# Reading a nanobody interface on a DUF7210 protein

A leucine flanked by a glutamate and a tyrosine marks this site on a DUF7210 domain-containing protein from Bacillales. The site spans helices and loops, including an acidic tail.

Target sequence, possibly one domain of the protein: MLRAKHTIRHNNVEYKKGAILDGLKESEAERLVRLKSAEYVISPEEEMKKQRVAEDVKIIPPDEFEELRSALDELYNAEELKRVAKEVGVDLTGLTKKEPIIEAIIKQGKADLLLEDDSNE

Starting nanobody: QVQLQESGGGLVQAGGSLRLSCAASRSVFYFNPVNWYRQPPGMQRELVATINSRGGTNYADSVKGRFTISRDRARNTVYLQMNSLKPEDTGVYYCNALFNGRYLRGGKEYWGQGTQVTVSS

Backbone model:
Amino acid sequence: MLRAKHTIRHNNVEYKKGAILDGLKESEAERLVRLKSAEYVISPEEEMKKQRVAEDVKIIPPDEFEELRSALDELYNAEELKRVAKEVGVDLTGLTKKEPIIEAIIKQGKADLLLEDDSNE
Amino acid sequence: QVQLQESGGGLVQAGGSLRLSCAASRSVFYFNPVNWYRQPPGMQRELVATINSRGGTNYADSVKGRFTISRDRARNTVYLQMNSLKPEDTGVYYCNALFNGRYLRGGKEYWGQGTQVTVSS
Repeated sequence: MLRAKHTIRHNNVEYKKGAILDGLKESEAERLVRLKSAEYVISPEEEMKKQRVAEDVKIIPPDEFEELRSALDELYNAEELKRVAKEVGVDLTGLTKKEPIIEAIIKQGKADLLLEDDSNE
Repeated sequence: QVQLQESGGGLVQAGGSLRLSCAASRSVFYFNPVNWYRQPPGMQRELVATINSRGGTNYADSVKGRFTISRDRARNTVYLQMNSLKPEDTGVYYCNALFNGRYLRGGKEYWGQGTQVTVSS
């Protein structure tokens, strides 16, 4: 039994994000999971309380924005943030203070780039 | 600012076990690698174990099969389980977090204060 992580069209049926797919062959289920289009539902009660948008995930932290903000604040100073934000294409128009710049980086979807470790993949 | 604090050291007889903990004041899952070092009496610090951000581990030859490094991201804590301890494992054990991000020039390195491990014959 799978839950769609985004809109899926399978066997002429459209499944919206969060919809349940069941009755699939094992090979079809594995393909959808491998493609990150669906995820296995282990327990109906546990799965009913959670919603997946991205990759395979366990319990989602309650404050992901704050976790990203805290990490950027620790690792970078304001001057570094301005430089690196420009390198990754964040619009800093009108922003001079560290906190608003961090928020802009997160809201413009670039925090993961600044927090990514380049060592062992 | 990240603060690292080791605990779990002490006096143990040869053949015994200890579990060291390294607690971080902020999230450590953005630091890679997270390391345990030890400093035997009168000697230089030496690397004991490493865990990278993806959970990959590496060990010094002298501790392979006896020590296990692990991480609990929810508790911001890294562990070193030490089994079959020998007198030569005696020393001060330090936790170290190192971040070498693609966009952070020079990296960021953090050290704990150390915890004493003494293994008696």

All structures and outcomes here reflect a prediction model's judgment, with nothing measured at the bench. Numbering is sequential along each chain, not by an antibody scheme. Substitutions are always in the binder, and each design is built on and compared with the baseline, the best design so far.

## CDR1 and CDR3 across the site

Q: What do Phe29→Arg in CDR1 and Asn100→Asp and Tyr103→Leu in CDR3 do together?

A: They are predicted to be neutral, so the baseline stays. Arg29 gains a salt bridge to target Glu67, but Asp100 puts negative charge beside target Asp118. Leu103 keeps target Val84 and Leu113 while trading Val88 for Leu114. The pose shifts, and gains and losses may cancel.

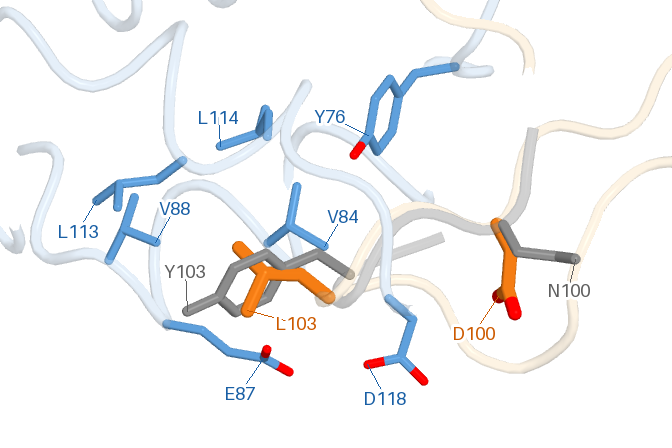
Tyr103→Leu and Asn100→Asp, with old side chains gray, new ones orange, and target residues including Val84, Val88 and Asp118 blue. Throughout, dashed lines are the polar contacts of just the one model drawn; the text follows the consensus of the predictions, so the two can differ.

Q: How does a design with Phe31→Tyr and Phe99→Glu fare?

A: It underperforms in silico and is dropped. Phe31 has no steady contact, whereas Phe99 rests on target Leu75, Leu115 and Glu116. The variant has no reliable pose, but glutamate plausibly suits neither the leucines nor their acidic neighbor.

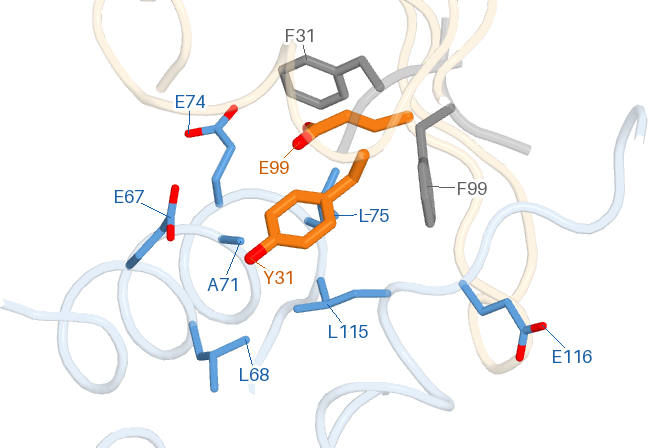
Phe31→Tyr and Phe99→Glu, overlaid on the baseline pose near target Leu75, Leu115 and Glu116.

Q: What about Phe29→Arg, Asn100→Arg and Tyr103→Leu?

A: This set is expected to reduce affinity and is not kept. Asn100 only grazes target Asp117 and Asp118, and the variant cannot be placed confidently. It differs from the first design only at position 100, so arginine fares worse there than aspartate, which the nearby charges do not explain.

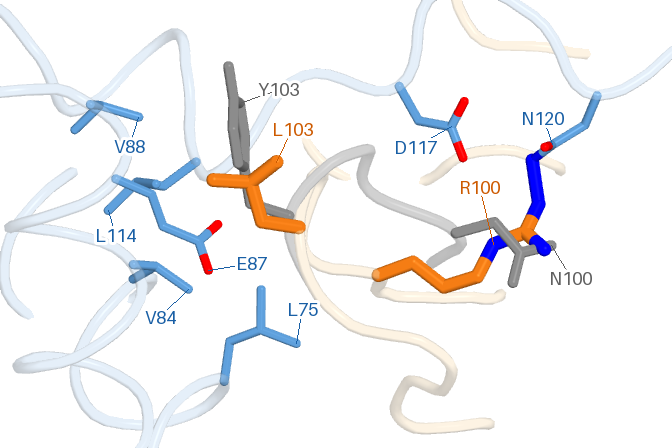
Tyr103→Leu and Asn100→Arg with target Val84, Val88 and Asp117.

Q: What follows from Asn32→Arg with Phe99→Ile?

A: The pair is predicted to be deleterious, and the baseline stands. Asn32 lies at the edge of the target's tail, while Phe99 covers target Leu75 and Leu115. Isoleucine may lack the ring's reach, though the new pose is uncertain and neither substitution is isolated.

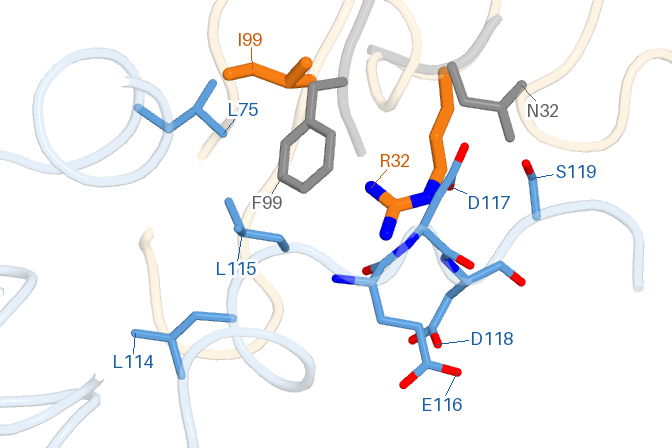
Phe99→Ile and Asn32→Arg, overlaid on the baseline pose near target Leu75, Leu115 and Asp117.

Q: How do Phe31→Ile and Leu98→Gly affect the design?

A: They are predicted to diminish binding and are discarded. Neither original residue steadily touches the target, and no dependable pose emerges, so contacts offer no explanation. Smaller side chains might leave the binder's loops less well supported.

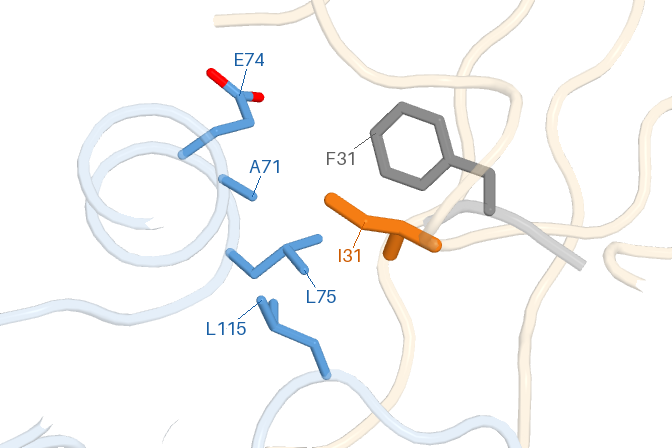
Phe31→Ile, overlaid on the baseline pose near target Ala71, Glu74 and Leu75.

## Along the target's helices

Q: What does Ser27→Leu in CDR1 do alone?

A: It is predicted to boost binding and enters the baseline. Serine barely reaches target Glu67, whereas leucine lies against Ala71, Glu74 and Leu75, probably burying more nonpolar helix surface. The pose shifts, bringing binder Tyr30 onto target Leu75 and binder Phe99 onto target Tyr76.

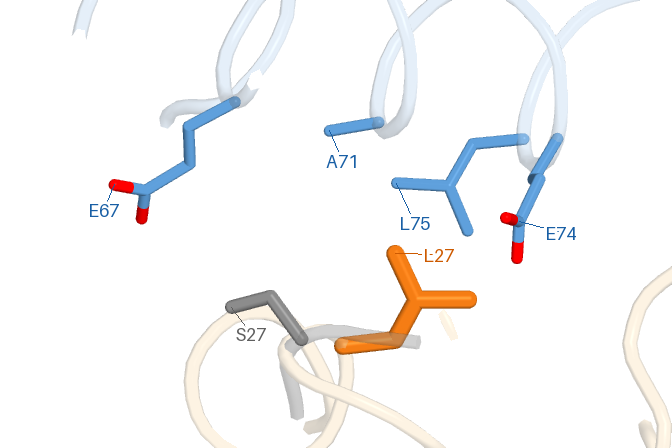
Ser27→Leu with target Glu67, Ala71, Glu74 and Leu75.

Q: What happens with Arg26→Gly, Ser53→Val and Leu104→Phe, one in each CDR?

A: The design underperforms badly in silico and is dropped. In the baseline, Arg26 forms a salt bridge with target Glu67, Ser53 brushes target Asp117, and Leu104 meets target Tyr76 and Glu80. A lost bridge or a crowding ring could be responsible, but there is no trustworthy pose to tell.

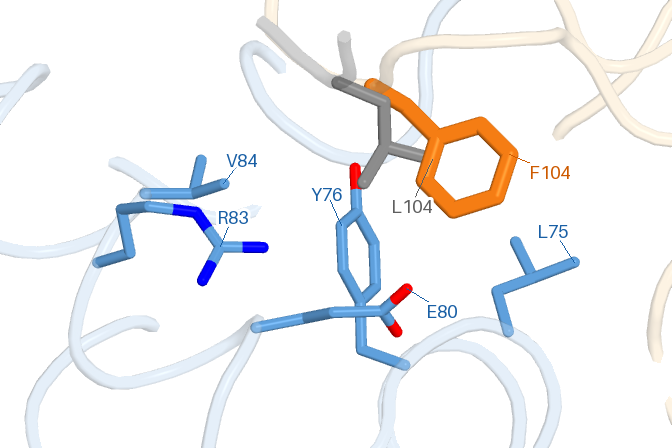
Leu104→Phe with target Tyr76, Glu80 and Arg83.

Q: How does Arg26→Ile fare by itself?

A: It is expected to reduce affinity, so arginine stays. Ile26 gives up the salt bridge to target Glu67 and takes over target Ala71, Glu74 and Leu75 from binder Leu27, which moves to Glu67. The shift seems to sacrifice a charge pair merely to change which residue covers the helix.

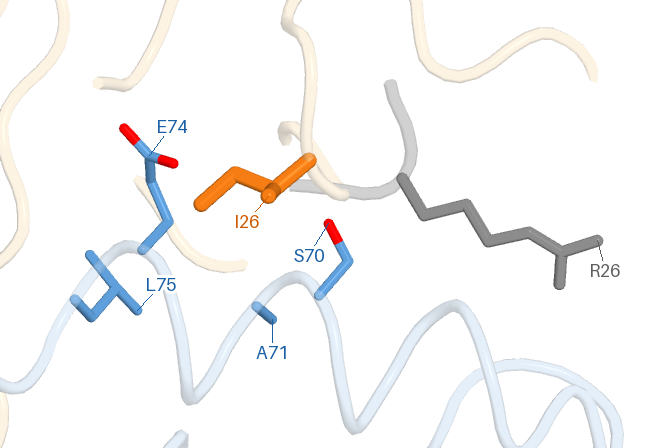
Arg26→Ile near target Ala71, Glu74 and Leu75, with the old binder overlaid on the new pose.

## The acidic tail and its neighbors

Q: What if Arg26→Ile comes with Gly101→Lys in CDR3?

A: The pair is predicted to be strongly deleterious and is set aside. It removes the bridge to target Glu67 and adds bulk where Gly101 skims target Tyr76, Leu114 and Glu116. Without a reliable pose, the size of the drop is unexplained.

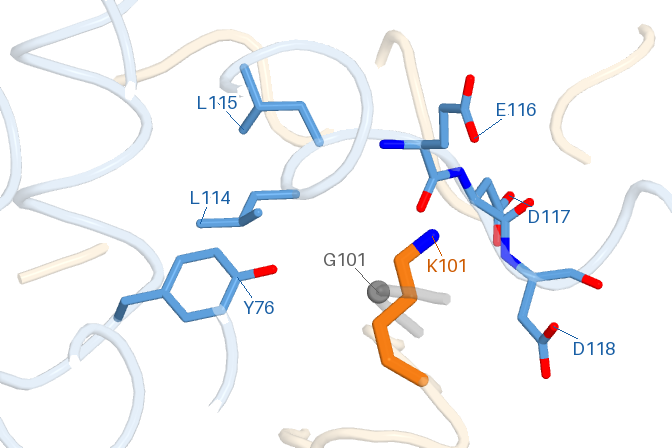
Gly101→Lys, overlaid on the baseline pose near target Leu114, Glu116 and Asp118.

Q: What is the effect of Arg54→Lys in CDR2?

A: Expected affinity is about unchanged, and the baseline keeps arginine. Arg54 hardly touches target Asn120, while Lys54 forms a salt bridge with target Glu121. A charge pair at the presumably mobile end of the chain may be worth little.

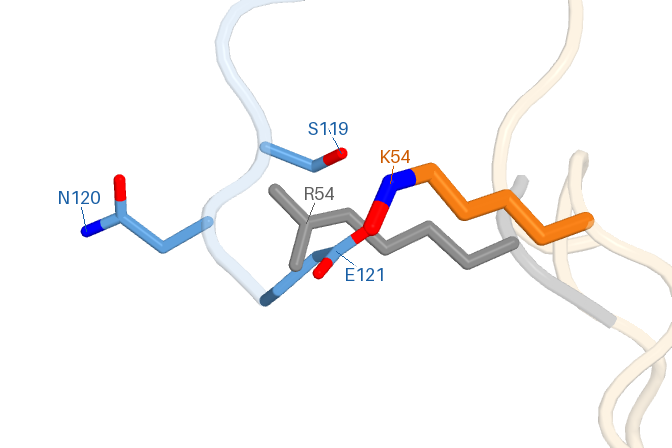
Arg54→Lys with target Ser119, Asn120 and Glu121.

Q: How do Phe29→Arg, Gly101→Lys and Tyr103→Leu fare together?

A: They are expected to enhance affinity, and all three are carried forward. Unlike glycine, Lys101 bridges to target Asp118, lies along Leu114 and hydrogen-bonds to the backbone of Leu113 and Glu116. Arg29 pairs with target Glu67, where phenylalanine had no steady partner, and Leu103 retains target Val84 and Val88. Positive charge on an acidic surface plausibly outweighs the tail contacts lost by binder Asn100 and Arg102, though no single substitution can take the credit.

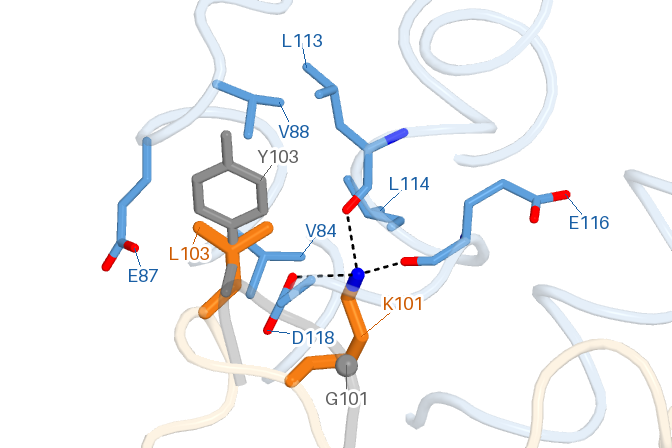
Tyr103→Leu and Gly101→Lys with target Val84, Val88, Leu114 and Asp118.

Q: What do Val28→Ile, Asn32→His and Gly106→Glu do?

A: They are predicted to be neutral and are not adopted. Position 28 makes no steady contact either way. His32 swaps a hydrogen bond to target Asp117 for contact with Asp118, and Glu106 approaches the like-charged target Glu80. In the shifted pose, a bridge from binder Arg102 to target Glu116 may compensate.

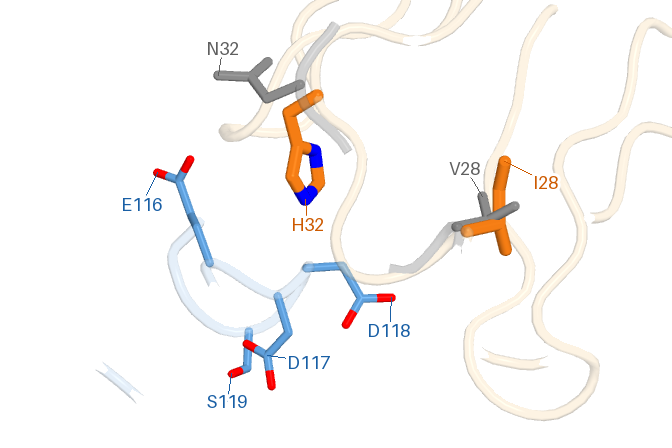
Asn32→His and Val28→Ile with target Glu116, Asp117 and Asp118.

## Around target Leu75

Q: What results from Phe31→Tyr, Phe99→Tyr and Leu104→Thr?

A: They are predicted to diminish binding sharply, leaving the baseline in place. Both phenylalanines now touch target Leu75, and Phe99 and Leu104 meet target Tyr76. Three new hydroxyl groups may be costly to bury there, although the variant's placement is uncertain.

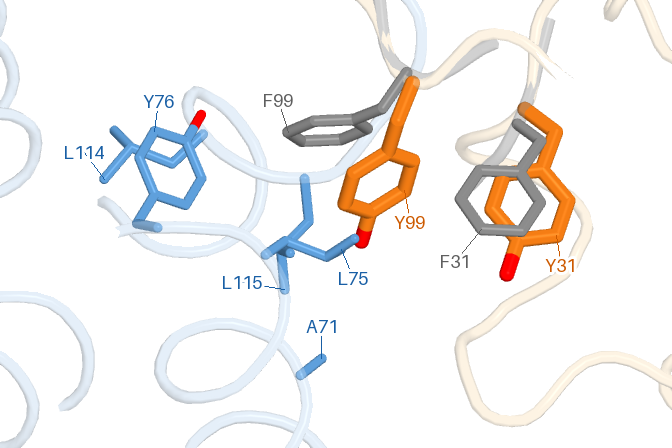
Phe99→Tyr and Phe31→Tyr, overlaid on the baseline pose near target Leu75 and Tyr76.

Q: How does a design with Tyr30→Gln, Asn100→Leu and Arg102→Glu compare?

A: It underperforms by a wide margin in silico and is discarded. Tyr30 spans target Ala71, Leu75 and Leu115, while Arg102 contacts target Asp118 and Asn100 just grazes it. No convincing pose results, but losing the ring and reversing a charge beside the acidic tail are both plausible causes.

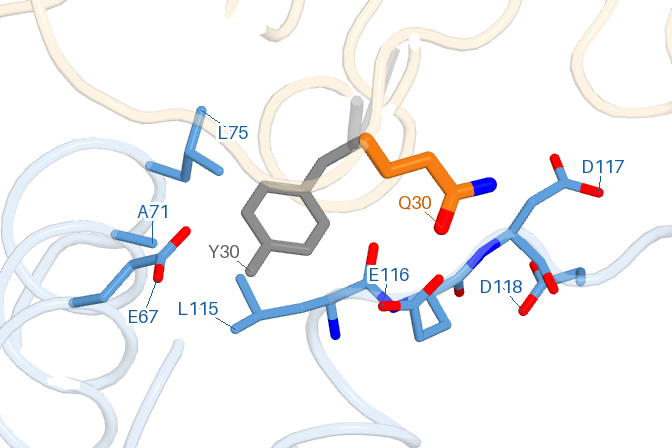
Tyr30→Gln, overlaid on the baseline pose near target Ala71, Leu75 and Leu115.

Q: What does Arg26→Ile do alongside Val34→Ile in CDR1?

A: The pair is predicted to be beneficial and joins the baseline. Ile26 again covers target Ala71, Glu74 and Leu75, sending binder Leu27 to target Glu67, and binder Ser25 gains a hydrogen bond to target Glu74. This time the outgoing Arg26 touches Glu67 without a salt bridge, so replacing it may cost less. Position 34 has no steady target contact before or after, but could contribute indirectly.

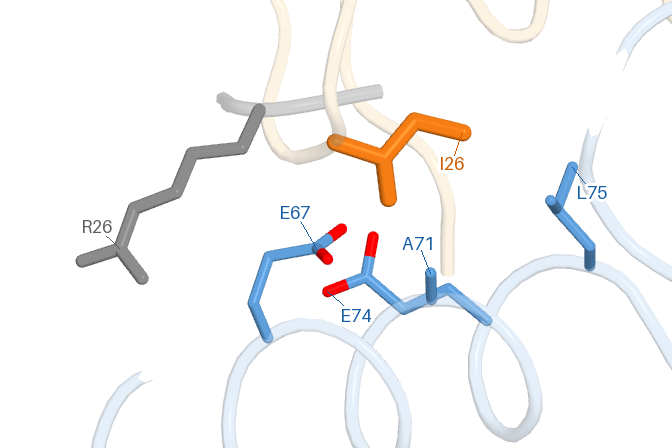
Arg26→Ile with target Glu67, Ala71, Glu74 and Leu75.

## CDR3 between helix and tail

Q: What happens with Lys101→Gly and Arg105→Pro?

A: They are expected to reduce affinity and are not kept. Gly101 loses lysine's hydrogen bonds to the target backbone and its bridge to target Asp118. Pro105 removes a like charge near target Arg83 but forfeits a bridge to target Glu87. Either loss could matter.

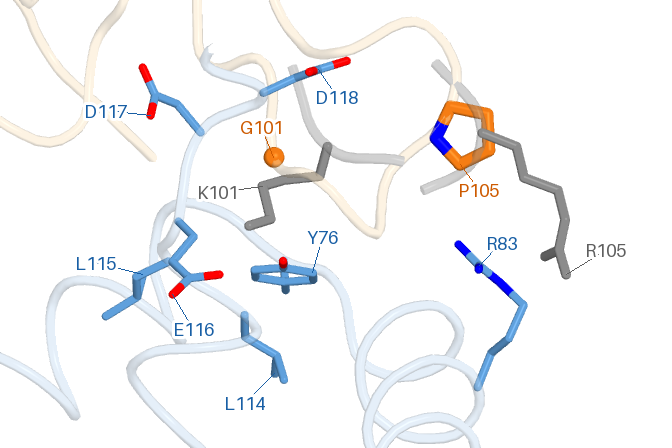
Lys101→Gly and Arg105→Pro with target Arg83, Glu116 and Asp118.

## The whole interface

The best design carries Arg26→Ile, Ser27→Leu, Phe29→Arg, Val34→Ile, Gly101→Lys and Tyr103→Leu. It far outperforms the start in silico, with a confidently predicted interface.

Final nanobody: QVQLQESGGGLVQAGGSLRLSCAASILVRYFNPINWYRQPPGMQRELVATINSRGGTNYADSVKGRFTISRDRARNTVYLQMNSLKPEDTGVYYCNALFNKRLLRGGKEYWGQGTQVTVSS

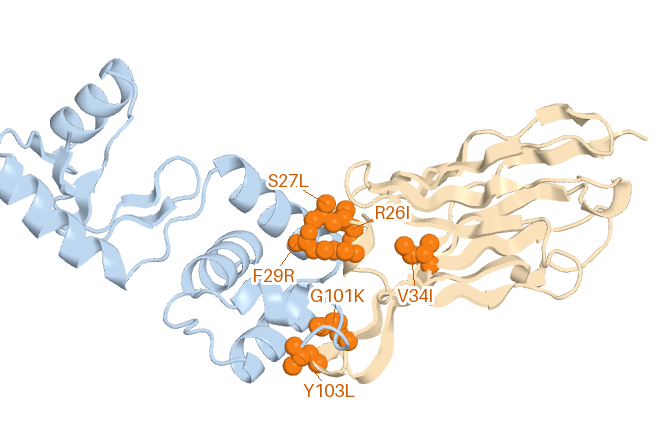
The final complex, with the target pale blue, the binder pale orange and side chains that differ from the start as orange spheres.

The predictions favor nonpolar cover over target Ala71, Leu75, Tyr76 and Leu115. The binder supplies it through an aliphatic side chain at 26 or 27, aromatic rings at 30 and 99, and leucine at 104. Leucine or tyrosine at 103 covers target Val84 and Val88.

Around this patch, they favor well-placed positive charge. Binder Arg29, Lys101 and Arg102 end up paired with target Glu116, Asp118 and Glu121, respectively, while binder Asn32 and Ser53 hydrogen-bond to target Asp117.

Charge alone is not enough, since arginine at 100 fares worse than aspartate and a new bridge from 54 makes little difference. The predictions also argue against removing Arg26 while it holds a salt bridge, and against replacing Tyr30, Phe31, Phe99 or Leu104, although those four are changed only in combination with other substitutions.